Designing a minibinder against RecB

The site on recombinase RecB from Pyrodictiaceae posed a mixed chemical problem. A strand edge offered backbone hydrogen bonds, while the surface around it interleaved greasy side chains with charged ones. A binder had to cover the first kind without stranding the second away from water.

Target sequence: MMEVVIVVHDISSAQRLVDMARLIYGMGYKYFVASRVYGAAATNGVPEVHRLALRLGTSFTVLSRLSDVIELFNVDKTIIFSYAHGERREIEDIVATIRSHDRVALVFGGSEGSPRKDELGLGVPVYYTGVSGWLGPVAEAAIILYALKSTSSVERES

Starting binder: MKILFYIVHGGKSAGEKSDSDEFPISEEIEEEIKKRMKEVVKKASSLDDILEAMKEVFEEVLNR

All structures and binding outcomes here were computed, with no experimental measurements behind them.

The 64-residue binder paired its first strand with the target's Phe60 to Ser64 and laid two helices near the target's Tyr31, Leu72 and Phe73. Each trial mutated the binder and was compared with the parent, the best design up to then.

Trial 1 put glutamate in place of Ile50, which left predicted affinity unchanged. Packing against the target's Phe73 gave way to a salt bridge with its Arg103, apparently an even trade.

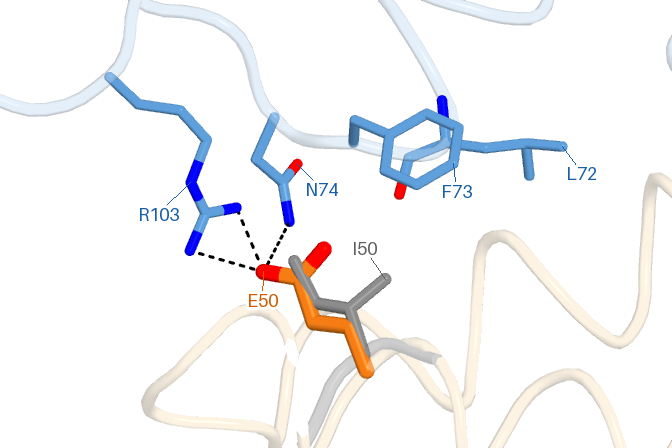
Glutamate in place of Ile50 near the target's Phe73 and Arg103, with the old side chain gray, the new one orange and target residues blue. Dashes in these pictures mark polar contacts in a single prediction; the text counts only contacts that most of the models share.

In trial 2, the variant with serine in place of Leu47 and leucine in place of Ile50 was predicted to bind far less avidly than the parent. Leu47 had nestled among the target's Glu3, Val5, Tyr31, Phe73 and Arg103, with Ile50 also on Phe73. The variant could not be placed reliably, and this trial could not separate the two mutations.

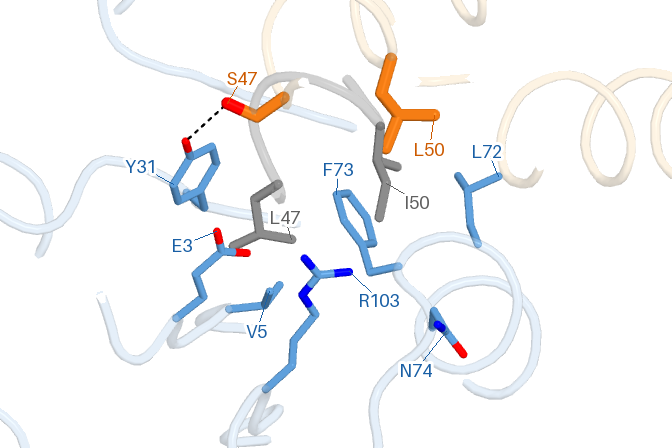
Serine and leucine in place of Leu47 and Ile50, near the target's Tyr31 and Phe73.

In trial 3, predicted affinity following asparagine in place of Leu4, leucine in place of Phe5, glutamate in place of Met37 and valine in place of Leu47 turned out about the same. Val47 kept leucine's target partners except Val5, and Asn4 still bonded to the target's Ser64 through backbone. Leu5 only grazed the target's Leu63, while Glu37 hydrogen-bonded to the target's Leu72 backbone but approached the like charge of its Glu71.

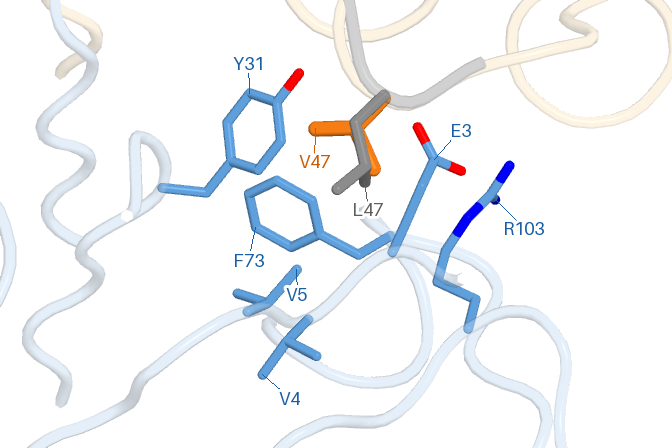
Valine in place of Leu47, near the target's Glu3, Val5, Tyr31 and Phe73.

Trial 4 put phenylalanine in place of both Tyr6 and Lys38, serine in place of Met37 and glutamate in place of Asp48. Together they kept modelled affinity level. Phe6 lacked tyrosine's hydrogen bond to the target's His50 but reached its Phe60. Ser37 largely let go of the target's Leu72, Phe38 settled on its Glu71, and Glu48 preserved the bonds to its Lys30 and Tyr31.

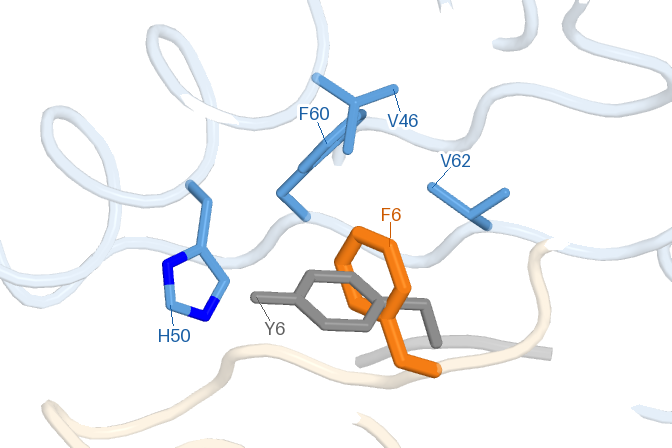
Phenylalanine in place of Tyr6, beside the target's Val46, His50, Phe60 and Val62.

The trial 5 variant, with aspartate in place of Ile3 and asparagine in place of Tyr6, was expected to bind about as well as the parent. Asp3 abandoned the target's Ala42 and Val62. Asn6 lost the ring's packing but still hydrogen-bonded to the target's His50 and Val62 backbone, suggesting that strand pairing mattered more here than bulk.

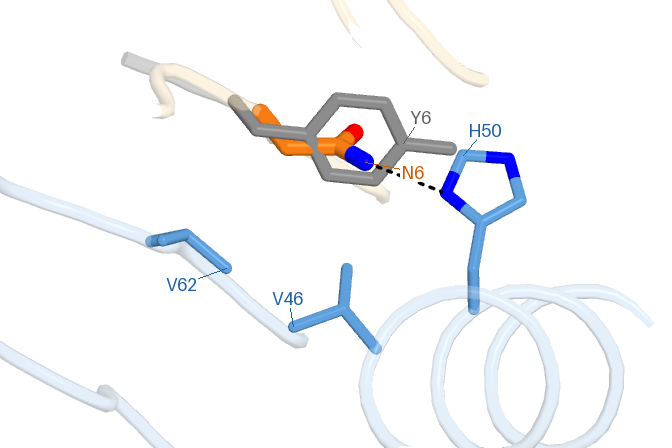
Asparagine in place of Tyr6, beside the target's Val46, His50 and Val62.

In trial 6, predicted affinity with aspartate in place of Ser45 was unchanged. Both loop residues only brushed the target's Arg103, so the new charge formed no salt bridge.

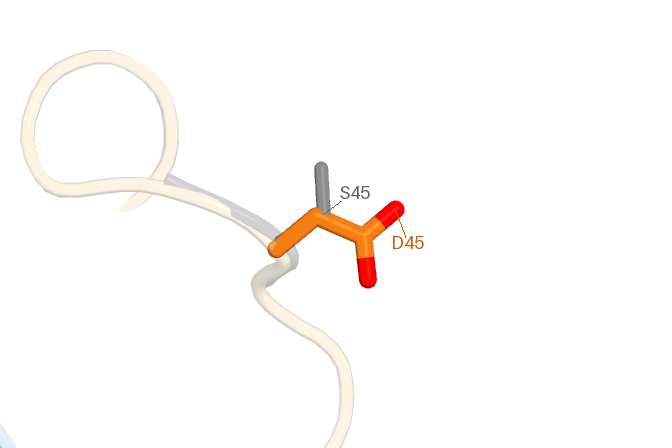
Aspartate in place of Ser45, with no target residue near enough to draw.

Trial 7 put serine in place of Leu47 alone, which lowered predicted affinity sharply. Again no dependable binding arrangement emerged, so this mutation sufficed to explain trial 2. A small polar side chain presumably could not replace leucine against the target's Tyr31 and Phe73, whereas valine could.

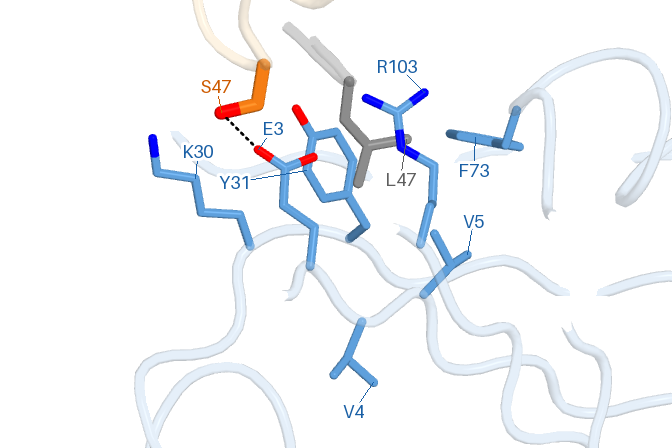
Serine in place of Leu47, near the target's Glu3, Val5, Tyr31 and Phe73.

In trial 8, the variant with valine in place of Lys38 and phenylalanine in place of Asp48 was expected to bind much as the parent did. Val38 rested on the target's Glu71. Phe48 gave up aspartate's bonds to the target's Lys30 and Tyr31, which therefore seemed dispensable.

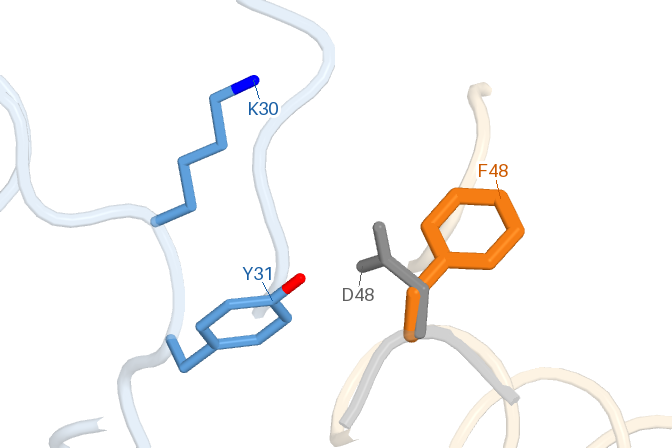
Phenylalanine in place of Asp48, near the target's Lys30 and Tyr31.

In trial 9, predicted affinity following arginine in place of Lys38 turned out higher. Lysine had hardly reached the target's Glu71, whereas arginine packed against it and formed a salt bridge. Its longer reach and broad charged tip probably explained the gain, since phenylalanine and valine had supplied only packing. This variant became the parent.

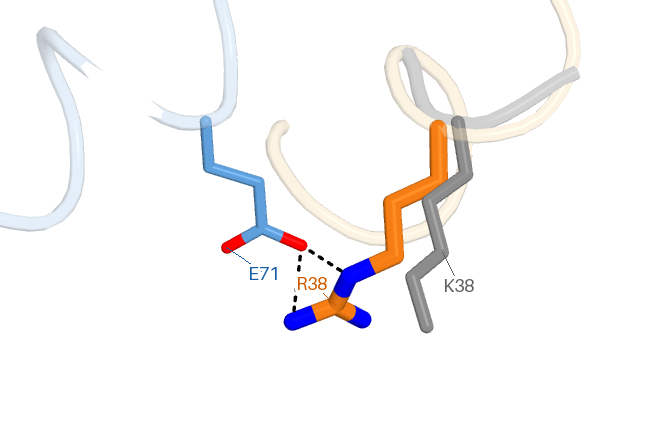
Arginine in place of Lys38, beside the target's Glu71.

Trial 10 put leucine in place of both Phe5 and Tyr6, lysine in place of Ser45 and valine in place of Leu47. The set raised predicted affinity and was carried forward. Leu5 stayed on the target's Leu63. Leu6 lost the target's Val46 and the hydrogen bond to its His50, but kept the strand pairing. Lys45 remained peripheral, and Val47 again shed only the target's Val5. Elsewhere, the binder's Ser13 bonded to the target's His50, and the binder's Glu31 paired with the target's Arg65. These additions may have helped, but no single mutation could be credited.

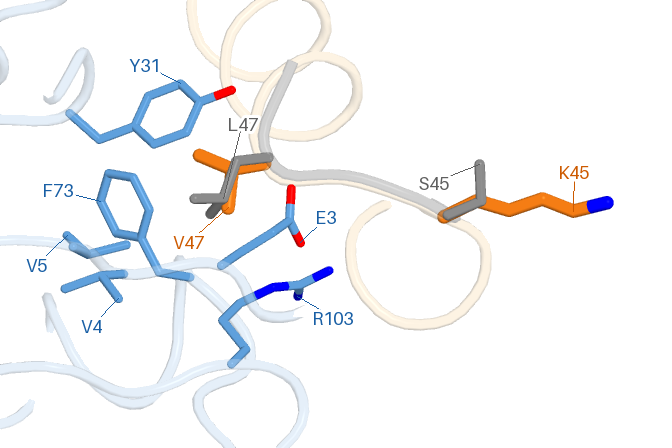
Valine in place of Leu47 and lysine in place of Ser45, near the target's Tyr31, Phe73 and Arg103.

The trial 11 variant, with lysine in place of both Val47 and Ile50, was expected to bind far less avidly. Both original residues had lain against the target's Phe73, and no convincing complex remained. Positive charges probably suited neither this greasy patch nor the target's neighbouring Arg103.

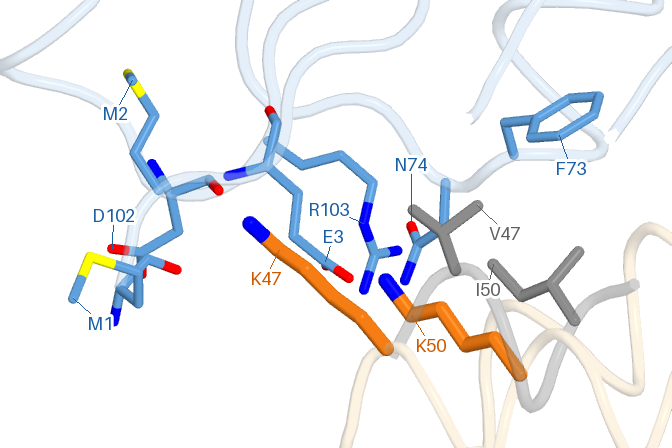
Lysine in place of Val47 and Ile50, overlaid on the parent's pose near the target's Glu3, Phe73 and Arg103.

In trial 12, predicted affinity following isoleucine in place of Glu16 and methionine in place of Phe58 turned out higher, making this the parent. Phe58 had skimmed the target's Leu63, but neither new residue touched the target steadily, so direct contacts did not explain the gain. Indirectly, the binder's Val8, His9 and Lys34 gained contacts with the target's Phe60, Ser59 and Ser64, respectively.

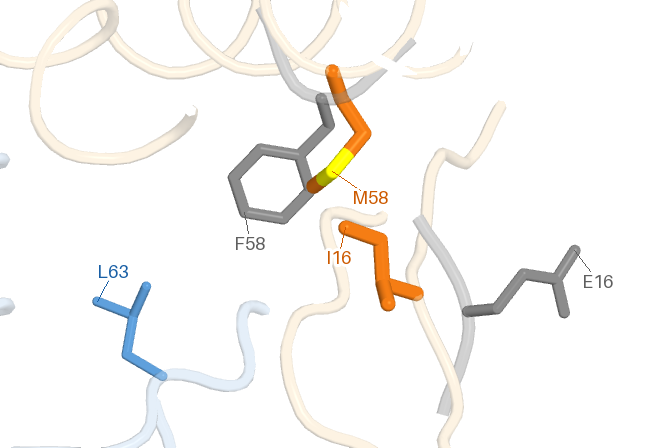
Methionine in place of Phe58 and isoleucine in place of Glu16, with the target's Leu63.

Trial 13 put glutamine in place of both Ser13 and Met54, arginine in place of Lys34 and tyrosine in place of Arg38. Together they lowered predicted affinity greatly. Gln13 kept the hydrogen bond to the target's His50, and Arg34 reproduced lysine's contacts. However, Tyr38 exchanged the salt bridge to the target's Glu71 for hydrogen bonds and packing, and Gln54 traded packing on the target's Leu72 and Phe73 for a bond to the Leu72 backbone. Either exchange could have been costly.

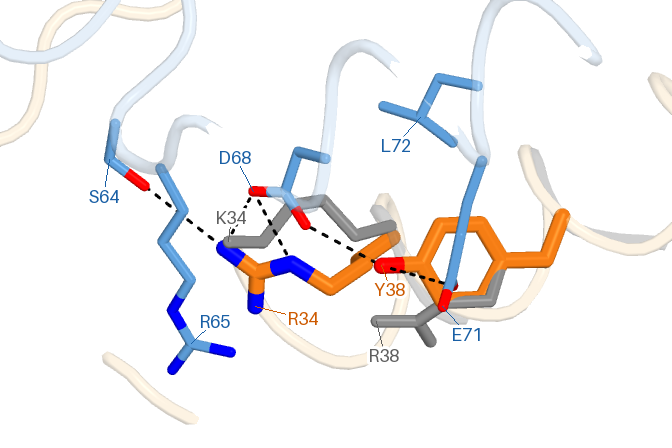
Arginine in place of Lys34 and tyrosine in place of Arg38, near the target's Arg65, Asp68 and Glu71.

In trial 14, the variant with threonine in place of Lys12 and phenylalanine in place of Leu51 was predicted to bind less avidly. Position 12 stayed at the fringe. Phe51 kept the target's Tyr31 and Phe73 and also reached its Ser59, Phe60 and Thr61, while the binder's Leu5 left the target's Leu63. The ring may have crowded the paired strands despite its wider contact.

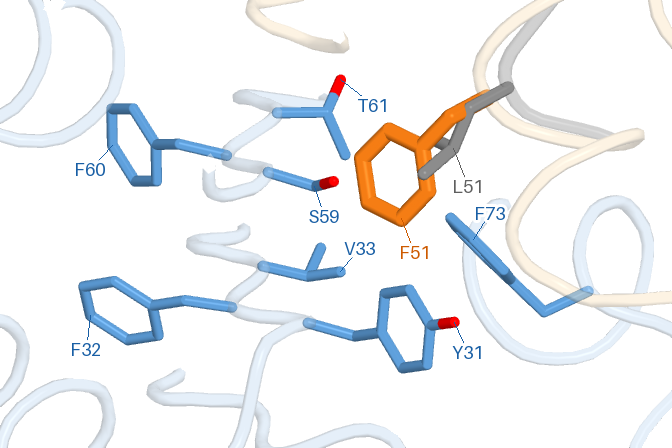
Phenylalanine in place of Leu51, near the target's Tyr31, Phe60, Thr61 and Phe73.

In trial 15, predicted affinity following lysine in place of Ile3, tyrosine in place of Leu6, serine in place of Lys12 and phenylalanine in place of Met54 turned out far lower. Lys3 left the target's Val46, Tyr6 displaced the binder's Ser13 as hydrogen-bond partner of the target's His50, and Ser12 remained marginal. Phe54 moved from the target's Leu72 and Phe73 to its Thr61 and Leu63.

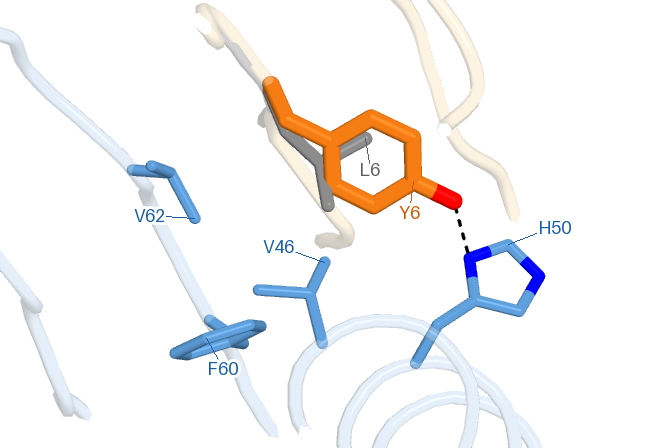
Tyrosine in place of Leu6, beside the target's His50, Phe60 and Val62.

Trial 16 put phenylalanine in place of Met54 alone. Predicted affinity fell steeply, so this mutation could account for trial 15. The ring kept the target's Leu72 but left its Phe73 for Thr61 and Leu63, and the binder's Ile3, Val8 and Lys34 lost contacts. Methionine had slipped off Phe73 harmlessly in trial 3, so the likelier problem was a rigid ring disturbing the fit.

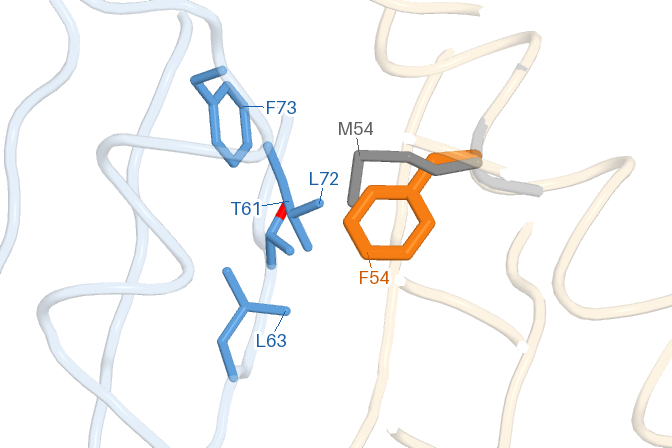
Phenylalanine in place of Met54, among the target's Thr61, Leu63, Leu72 and Phe73.

The trial 17 variant, with glutamine in place of Met1, was expected to bind about as well as the parent. Methionine had only grazed the target's Thr43, so little was lost when glutamine made no lasting contact.

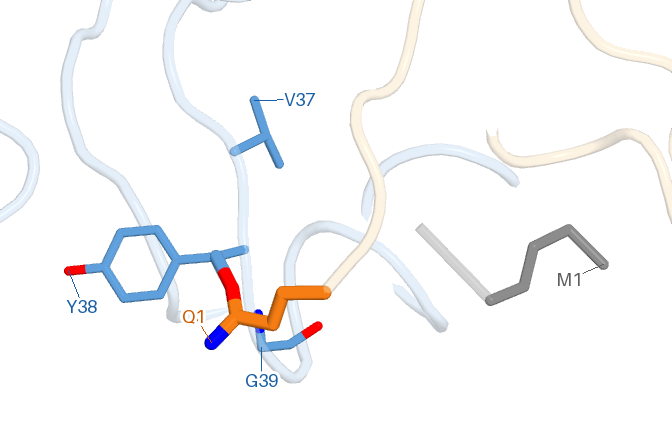
Glutamine in place of Met1 near the target's Val37, Tyr38 and Gly39, with the parent overlaid on the new pose.

In trial 18, predicted affinity following phenylalanine in place of Gly11 turned out lower. Glycine had scarcely met the target's Leu54. The ring reached the target's Leu56 and Gly57, but the binder's His9 lost its hydrogen bond to the target's Ser59. The loop may have needed glycine's backbone freedom.

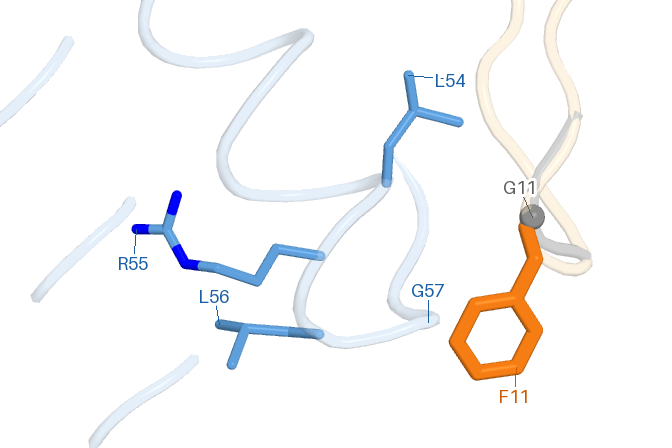
Phenylalanine in place of Gly11, near the target's Leu54, Leu56 and Gly57.

The best design was the trial 12 variant, which combined the mutations of trials 9, 10 and 12. Its interface was modelled with confidence, and it was predicted to bind far better than the start.

Final binder: MKILLLIVHGGKSAGIKSDSDEFPISEEIEEEIKKRMREVVKKAKSVDDILEAMKEVMEEVLNR

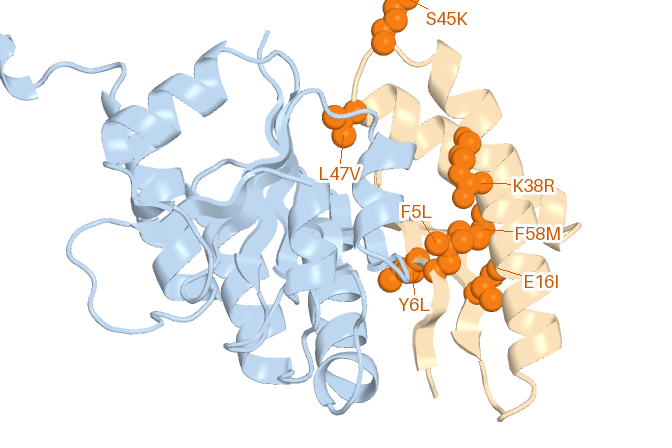
The final complex, with the target pale blue, the binder pale orange and side chains that differ from the start as orange spheres.

The predictions favored a binder strand paired with the target's Phe60 and Val62 through positions 8 and 6, the latter accepting varied side chains. They favored leucine or valine at binder position 47 against the target's Tyr31 and Phe73, supported by Leu51 and flexible Met54, and arginine at position 38 to reach the target's Glu71. Binder positions 1, 45 and 48 were permissive, and position 50 accepted isoleucine or glutamate. The predictions disfavored serine at 47, lysines at 47 and 50 together, and phenylalanine at 11, 54 and probably 51, where touching more of the target did not mean fitting it better.